Tuning a minibinder against a DUF4830 domain-containing protein

A phenylalanine sat midway along the first helix of the target, a DUF4830 domain-containing protein from Thermoanaerobacteraceae, in a stripe of leucines and isoleucines. A 68-residue helical minibinder lay along that stripe. All structures and binding effects described here were computed, and none was measured in a laboratory.

Target sequence: MSKKAKIILWVLLIYFSAILIKNWYDYRVKTIDEAIGFNLDSVYKVEILKDGQSNVTENEEKIKELTRWLREYKYKMNSHLKGRVDFSYYAINFYCHDKSGFVAFDEKDKKNMIIINGYTYEIVNGPIEDSYLQHFWQSIK

Starting binder: SPSLEELEARFDEMVEQGVDTLAELAELFAVFAQIVEILVDEGDYERILEYVGRMKDVIEEYVRRRAQ

Folding the sequences together gives this model.
Amino acid sequence: MSKKAKIILWVLLIYFSAILIKNWYDYRVKTIDEAIGFNLDSVYKVEILKDGQSNVTENEEKIKELTRWLREYKYKMNSHLKGRVDFSYYAINFYCHDKSGFVAFDEKDKKNMIIINGYTYEIVNGPIEDSYLQHFWQSIK
Amino acid sequence: SPSLEELEARFDEMVEQGVDTLAELAELFAVFAQIVEILVDEGDYERILEYVGRMKDVIEEYVRRRAQ
Repeated sequence: MSKKAKIILWVLLIYFSAILIKNWYDYRVKTIDEAIGFNLDSVYKVEILKDGQSNVTENEEKIKELTRWLREYKYKMNSHLKGRVDFSYYAINFYCHDKSGFVAFDEKDKKNMIIINGYTYEIVNGPIEDSYLQHFWQSIK
Repeated sequence: SPSLEELEARFDEMVEQGVDTLAELAELFAVFAQIVEILVDEGDYERILEYVGRMKDVIEEYVRRRAQ
């Protein structure tokens, strides 16, 4: 084995080890903040979309109510493949100073699944109750 | 020593059968390393990058299945 091939294979072994460790870490059980990638306390605006209609709130108390509810659940990534978001139920956009993120919910037979920033997660201590989202949607008209 | 063609066929076979255990992943890397050694000697770095991408895909799927 040439010195060049040996060096390349050592670099690749390290690279593949890092991928294996990173992927194992990514499948850890996460809070909503870890999954969405920022602290939800910094959210100043929330937009909820249902069936092409949008309700928006900048009310701090309402936003804290929603983020507290999401923080009661734990999430585990199901796949590193990004999926398309199909708006069959609810999608929620969160706005921070210079960031945004979203979650999306499937309406039927997948209540223990959630899409966070395009990745599918299993809700470990779910399912999420539809009634809460419907009441919250109505409360921010 | 196995030819490049034989090593590539073995790699394809192992990927098609699926990699379900750490021992199988280690064996696949051993085949991969032999392919890379030959491709370095030929200066075919583009093909090396293709195999790197394939190894990455296998590792990611392996971890995903274990996380279930």

That phenylalanine was the target's F16. Binder helix 2 covered the stretch from the target's M1 to F16, while helix 3 reached from K4 to Y27. Each mutant was made from the best design so far, the working design, and compared with it.

The first change was Y45L, in binder helix 3, where the tyrosine hydrogen-bonded to the target's K4. Following Y45L, predicted binding was essentially unaltered. Leucine has no hydroxyl and made no lasting contact, so that exposed hydrogen bond was probably worth little.

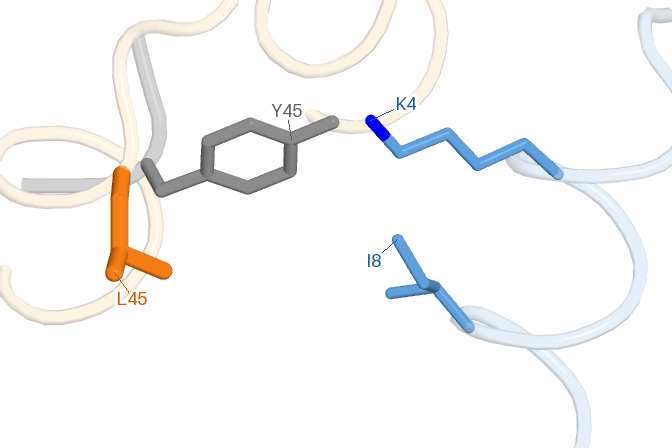
Y45L beside the target's K4 and I8, with the old side chain gray, the new one orange and target residues blue. Dashes in these pictures mark polar contacts in a single prediction; only those that persist from model to model count as bonds in the text.

The next mutant paired Y45R with D41Q, in helix 2, where the aspartate only grazed the target's S2. Under these changes, the computed affinity hardly moved. Neither new side chain held on to the target, although the binder's R66 settled against the target's W24. Again the bond to K4 seemed dispensable.

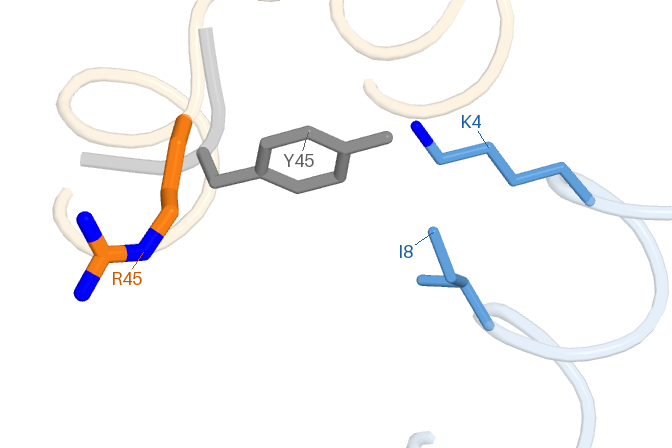
Y45R with the target's K4 and I8.

I59F altered a helix 3 isoleucine that lay against the target's F16 and L20. Against the working design, the mutant was predicted to be about equivalent. The ring kept both partners, while the binder's E37 lost its hydrogen bond to the target's M1 backbone and its V52 left Y15. Extra hydrophobic bulk apparently fitted without adding anything.

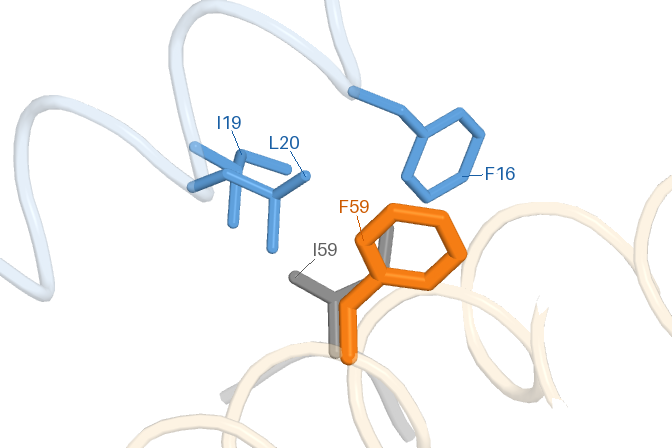
I59F with the target's F16, I19 and L20.

L25H changed a helix 2 leucine with no persistent target contact, and Y45D again removed the partner of the target's K4. For this variant, the expected strength of binding shrank drastically, and no reliable bound arrangement emerged. Histidine may have disturbed the binder's own packing, or aspartate may have suited the target's I8 poorly, but the two effects could not be separated.

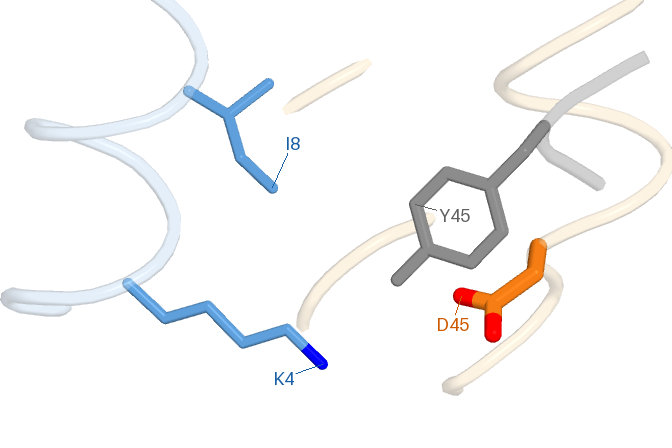
Y45D with the target's K4 and I8.

V52F enlarged a helix 3 valine nestled among the target's L12, Y15 and F16. Following V52F, predicted binding was greatly reduced. The binder could no longer be placed with confidence, most likely because a snug site for valine had no room for a ring.

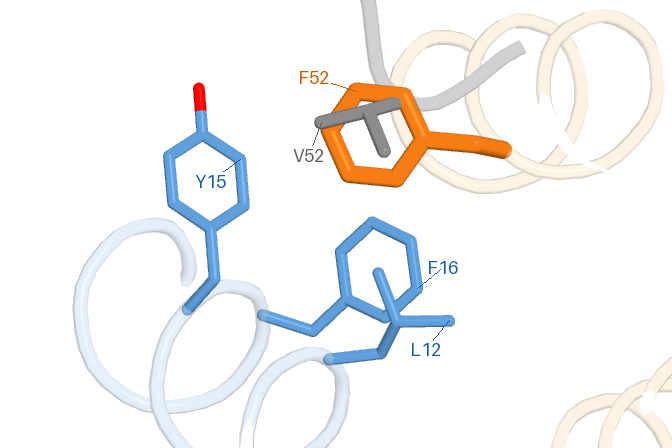
V52F with the target's L12, Y15 and F16.

E37V replaced the helix 2 glutamate that touched the target's M1 and hydrogen-bonded to its backbone. With it came E60A, in helix 3, where the glutamate brushed the target's I19 and N23. Under this pair, the modelled affinity stayed about level. Valine still touched M1 and alanine skimmed N23, while the binder's I59 picked up I19 and its V52 lost Y15. Neither glutamate looked essential at this stage.

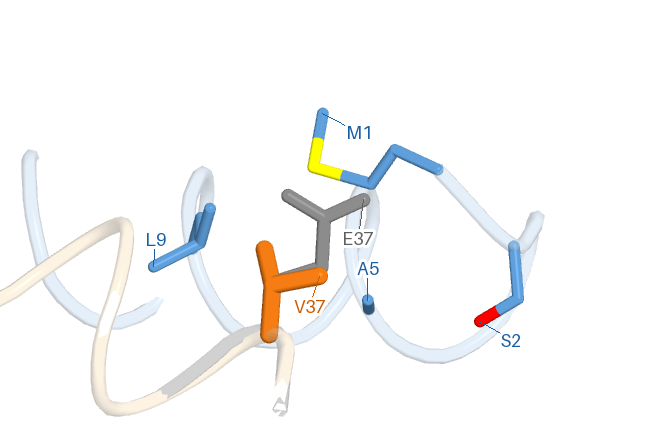
E37V with the target's M1, S2, A5 and L9.

F29A removed a helix 2 ring resting on the target's L13 and F16. Compared with the working design, predicted binding was much the same. Alanine reached neither residue, so the ring had probably contributed less than its contacts suggested.

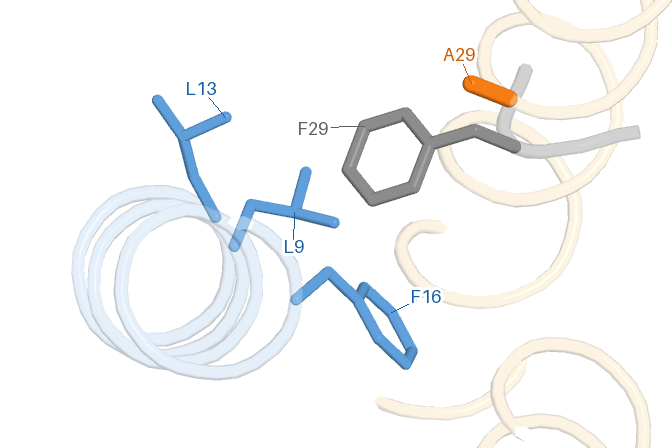
F29A with the target's L9, L13 and F16.

E37D shortened the side chain bonded to the target's M1, and V63R replaced a helix 3 valine set against the target's N23, W24 and Y27. For this mutant, the computed strength of binding fell sharply. Aspartate touched M1 without the hydrogen bond, arginine kept N23 and W24 but lost Y27, and the binder's I59 gained I19. Since position 37 had tolerated valine, I suspected the long, charged arginine in an aromatic niche, though it was never tested alone.

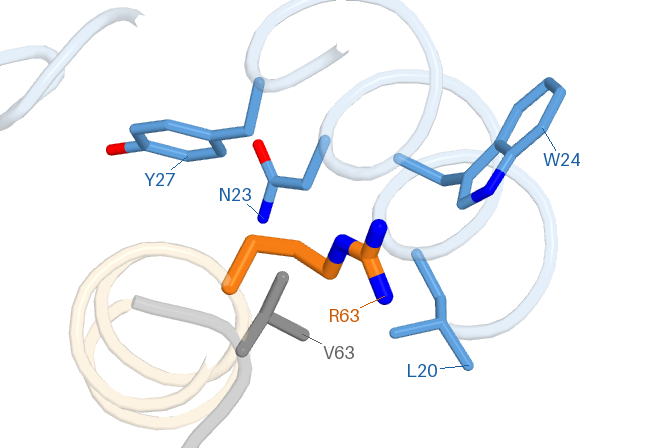
V63R with the target's L20, N23, W24 and Y27.

A33Y enlarged a helix 2 alanine facing the target's L9, and E60H replaced the glutamate at the fringe of the target's I19 and N23. Following these changes, predicted binding was reduced. Tyrosine stayed on L9, and histidine hydrogen-bonded to N23 and Y27 while leaning on Y27 and H80. The binder's K56 gained Y15, but its F29 left L13 and its E37 lost the bond to M1. The tyrosine may have nudged helix 2 aside, although the contacts did not settle which change was responsible.

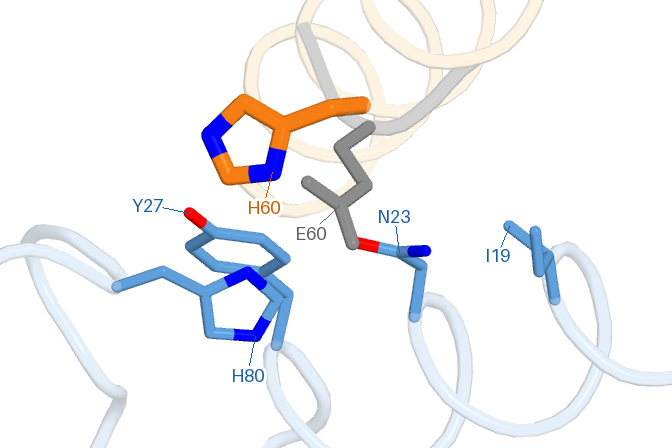
E60H with the target's I19, N23, Y27 and H80.

M55L and K56L changed helix 3 neighbours that touched the target's F16 and I19, respectively. Under the two leucines, the expected affinity dropped steeply. Binder L55 kept F16 and L56 spread over Y15, F16 and I19, while V52 lost Y15. The contacts did not explain so large a loss. Perhaps branched leucine fitted less well than flexible methionine or lysine.

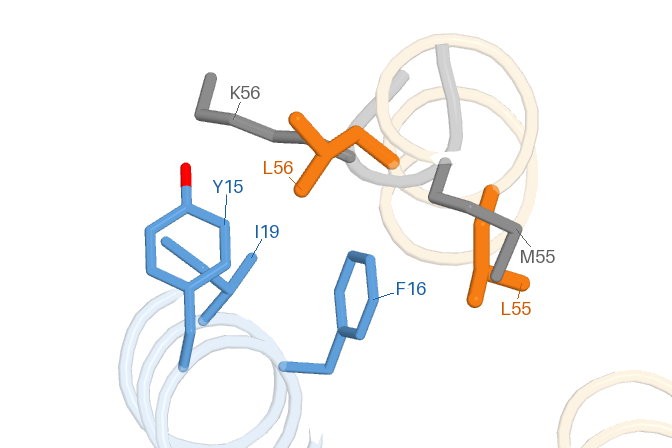
M55L and K56L with the target's Y15, F16 and I19.

F32L shrank a helix 2 ring lying on the target's L12 and F16, and I59R replaced the isoleucine on F16 and L20. Relative to the working design, the mutant was predicted to be far weaker, and no trustworthy complex was obtained. Lost aromatic packing, a charge forced against a greasy surface, or both could have been the cause.

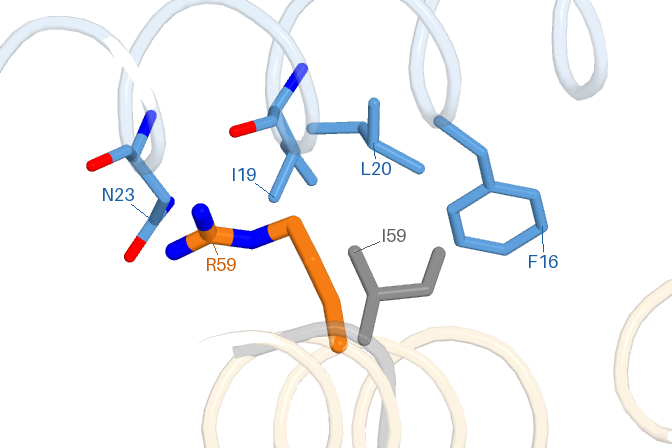
I59R, laid onto the earlier design's pose, with the target's F16, I19, L20 and N23.

A33E returned to the alanine facing the target's L9. For this variant, the predicted strength of binding persisted. Glutamate still touched L9, presumably with its aliphatic stem, leaving the charge in solvent, an escape that a stiff tyrosine ring might have lacked.

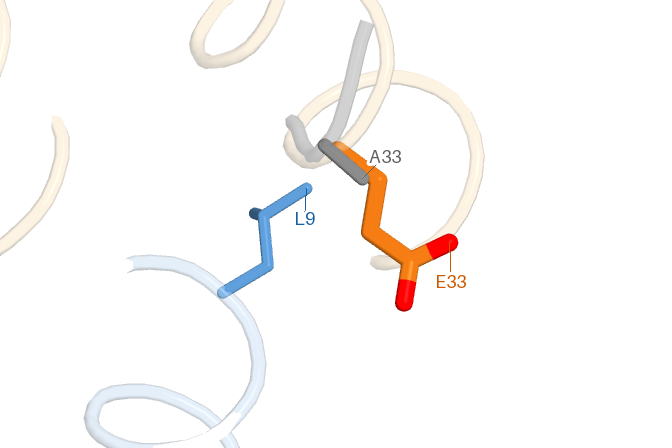
A33E with the target's L9.

F29V revisited the ring on the target's L13 and F16. Following F29V, modelled binding was practically unchanged. Valine, like alanine, made no sustained contact, again suggesting a dispensable position.

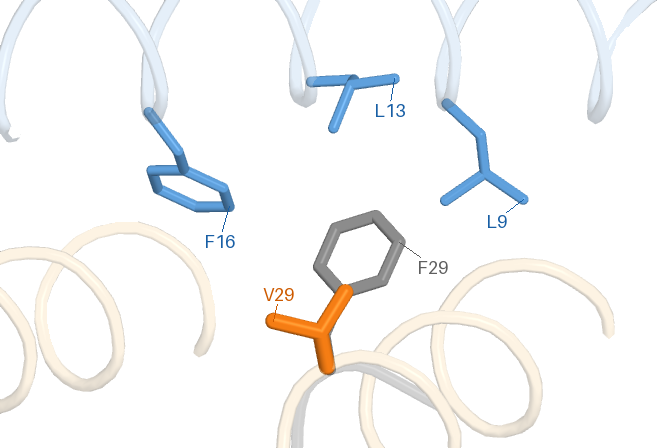
F29V with the target's L9, L13 and F16.

I59Q put an amide in place of the isoleucine on the target's F16 and L20. Under I59Q, the predicted affinity moved upward, and this mutant became the working design. Glutamine stayed against L20 and hydrogen-bonded to the backbone of F16. The binder's D41 now bonded to S2, and its E60 both bonded to and rested on Y27, while the A33 contact with L9, the E37 bond to M1 and the V52 contact with Y15 disappeared. A neutral amide could offer a hydrogen bond that phenylalanine could not, without arginine's charge, but the gain may also have come from the wider resettling.

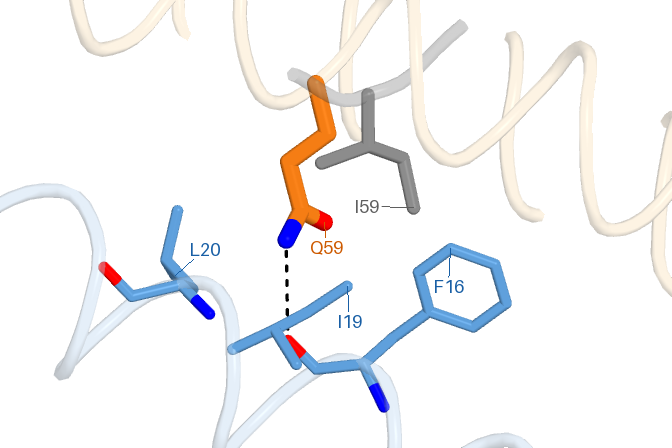
I59Q with the target's F16, I19 and L20.

On this new background, F29Q replaced the ring on the target's L13 and F16. Against the working design, predicted binding was roughly equivalent. Glutamine found no stable partner, and the binder's Q59 lost its bond to the F16 backbone, which made me doubt that this bond alone explained the earlier gain.

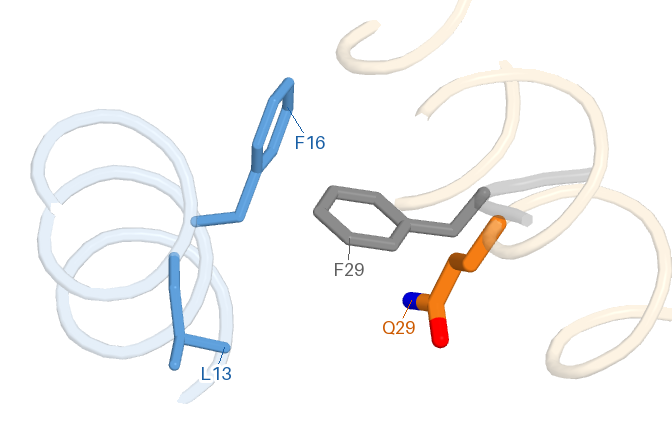
F29Q with the target's L13 and F16.

V40A trimmed a helix 2 valine touching the target's K4, A5 and I8, and R66N replaced the helix 3 arginine that by now lay on the target's W24. For this mutant, the computed strength of binding grew, and both changes were carried forward. Alanine kept only A5, and asparagine stayed on W24. The binder's Y45 now lay against K4 and I8, and its K56 reached F16. The smaller alanine may have let the tyrosine close in, but neither change was tested separately.

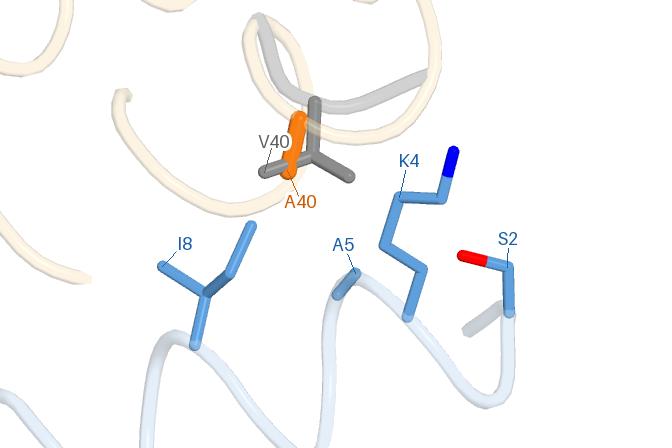
V40A with the target's S2, K4, A5 and I8.

E42A removed a helix 2 glutamate that had no regular contact with the target. Following E42A, predicted binding was about the same. Alanine made none either, so that charge probably mattered little.

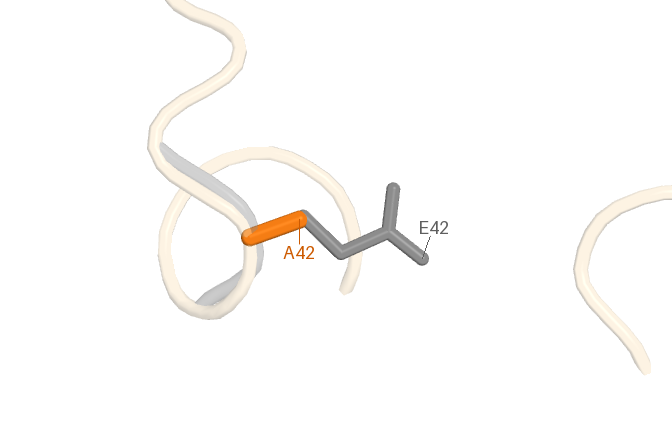
E42A, with no target residue close enough to be drawn.

L22P changed another helix 2 residue clear of the target. Under L22P, the expected affinity barely shifted. Proline also stayed clear, and although it often breaks helices, it was probably tolerated here near the start of one.

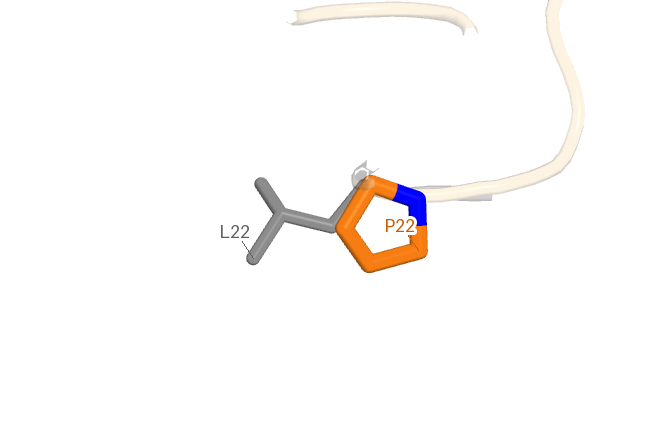
L22P, with no target residue close enough to be drawn.

The best design overall carried V40A, I59Q and R66N. It was predicted to bind better than the starting binder, with a confidently modelled interface.

Final binder: SPSLEELEARFDEMVEQGVDTLAELAELFAVFAQIVEILADEGDYERILEYVGRMKDVQEEYVRRNAQ

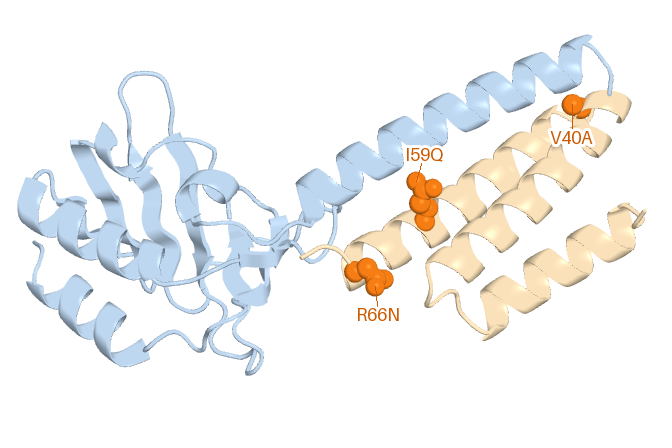
The whole final complex, with the target pale blue, the binder pale orange and side chains that differ from the start as orange spheres.

For this target, the predictions favored a close fit along the hydrophobic stripe around F16. Binder F32, V36, V52, M55 and K56 covered the target's L9, L12, F16 and I19, with a compact hydrophobe preferred at 52 and a neutral amide at 59, beside L20. At one end, alanine at 40 sat on A5 with Y45 alongside. At the other, V63, N66 and the polar E60 met the target's W24 and Y27. Binder positions 22, 29, 37 and 42 tolerated substitution. The clearest thing to avoid was a large ring at 52. On the less certain evidence of paired changes, the predictions also disfavored arginine at 59 or 63, a smaller residue at 32, leucines at 55 and 56, and the combinations L25H with Y45D and A33Y with E60H, even where new contacts formed.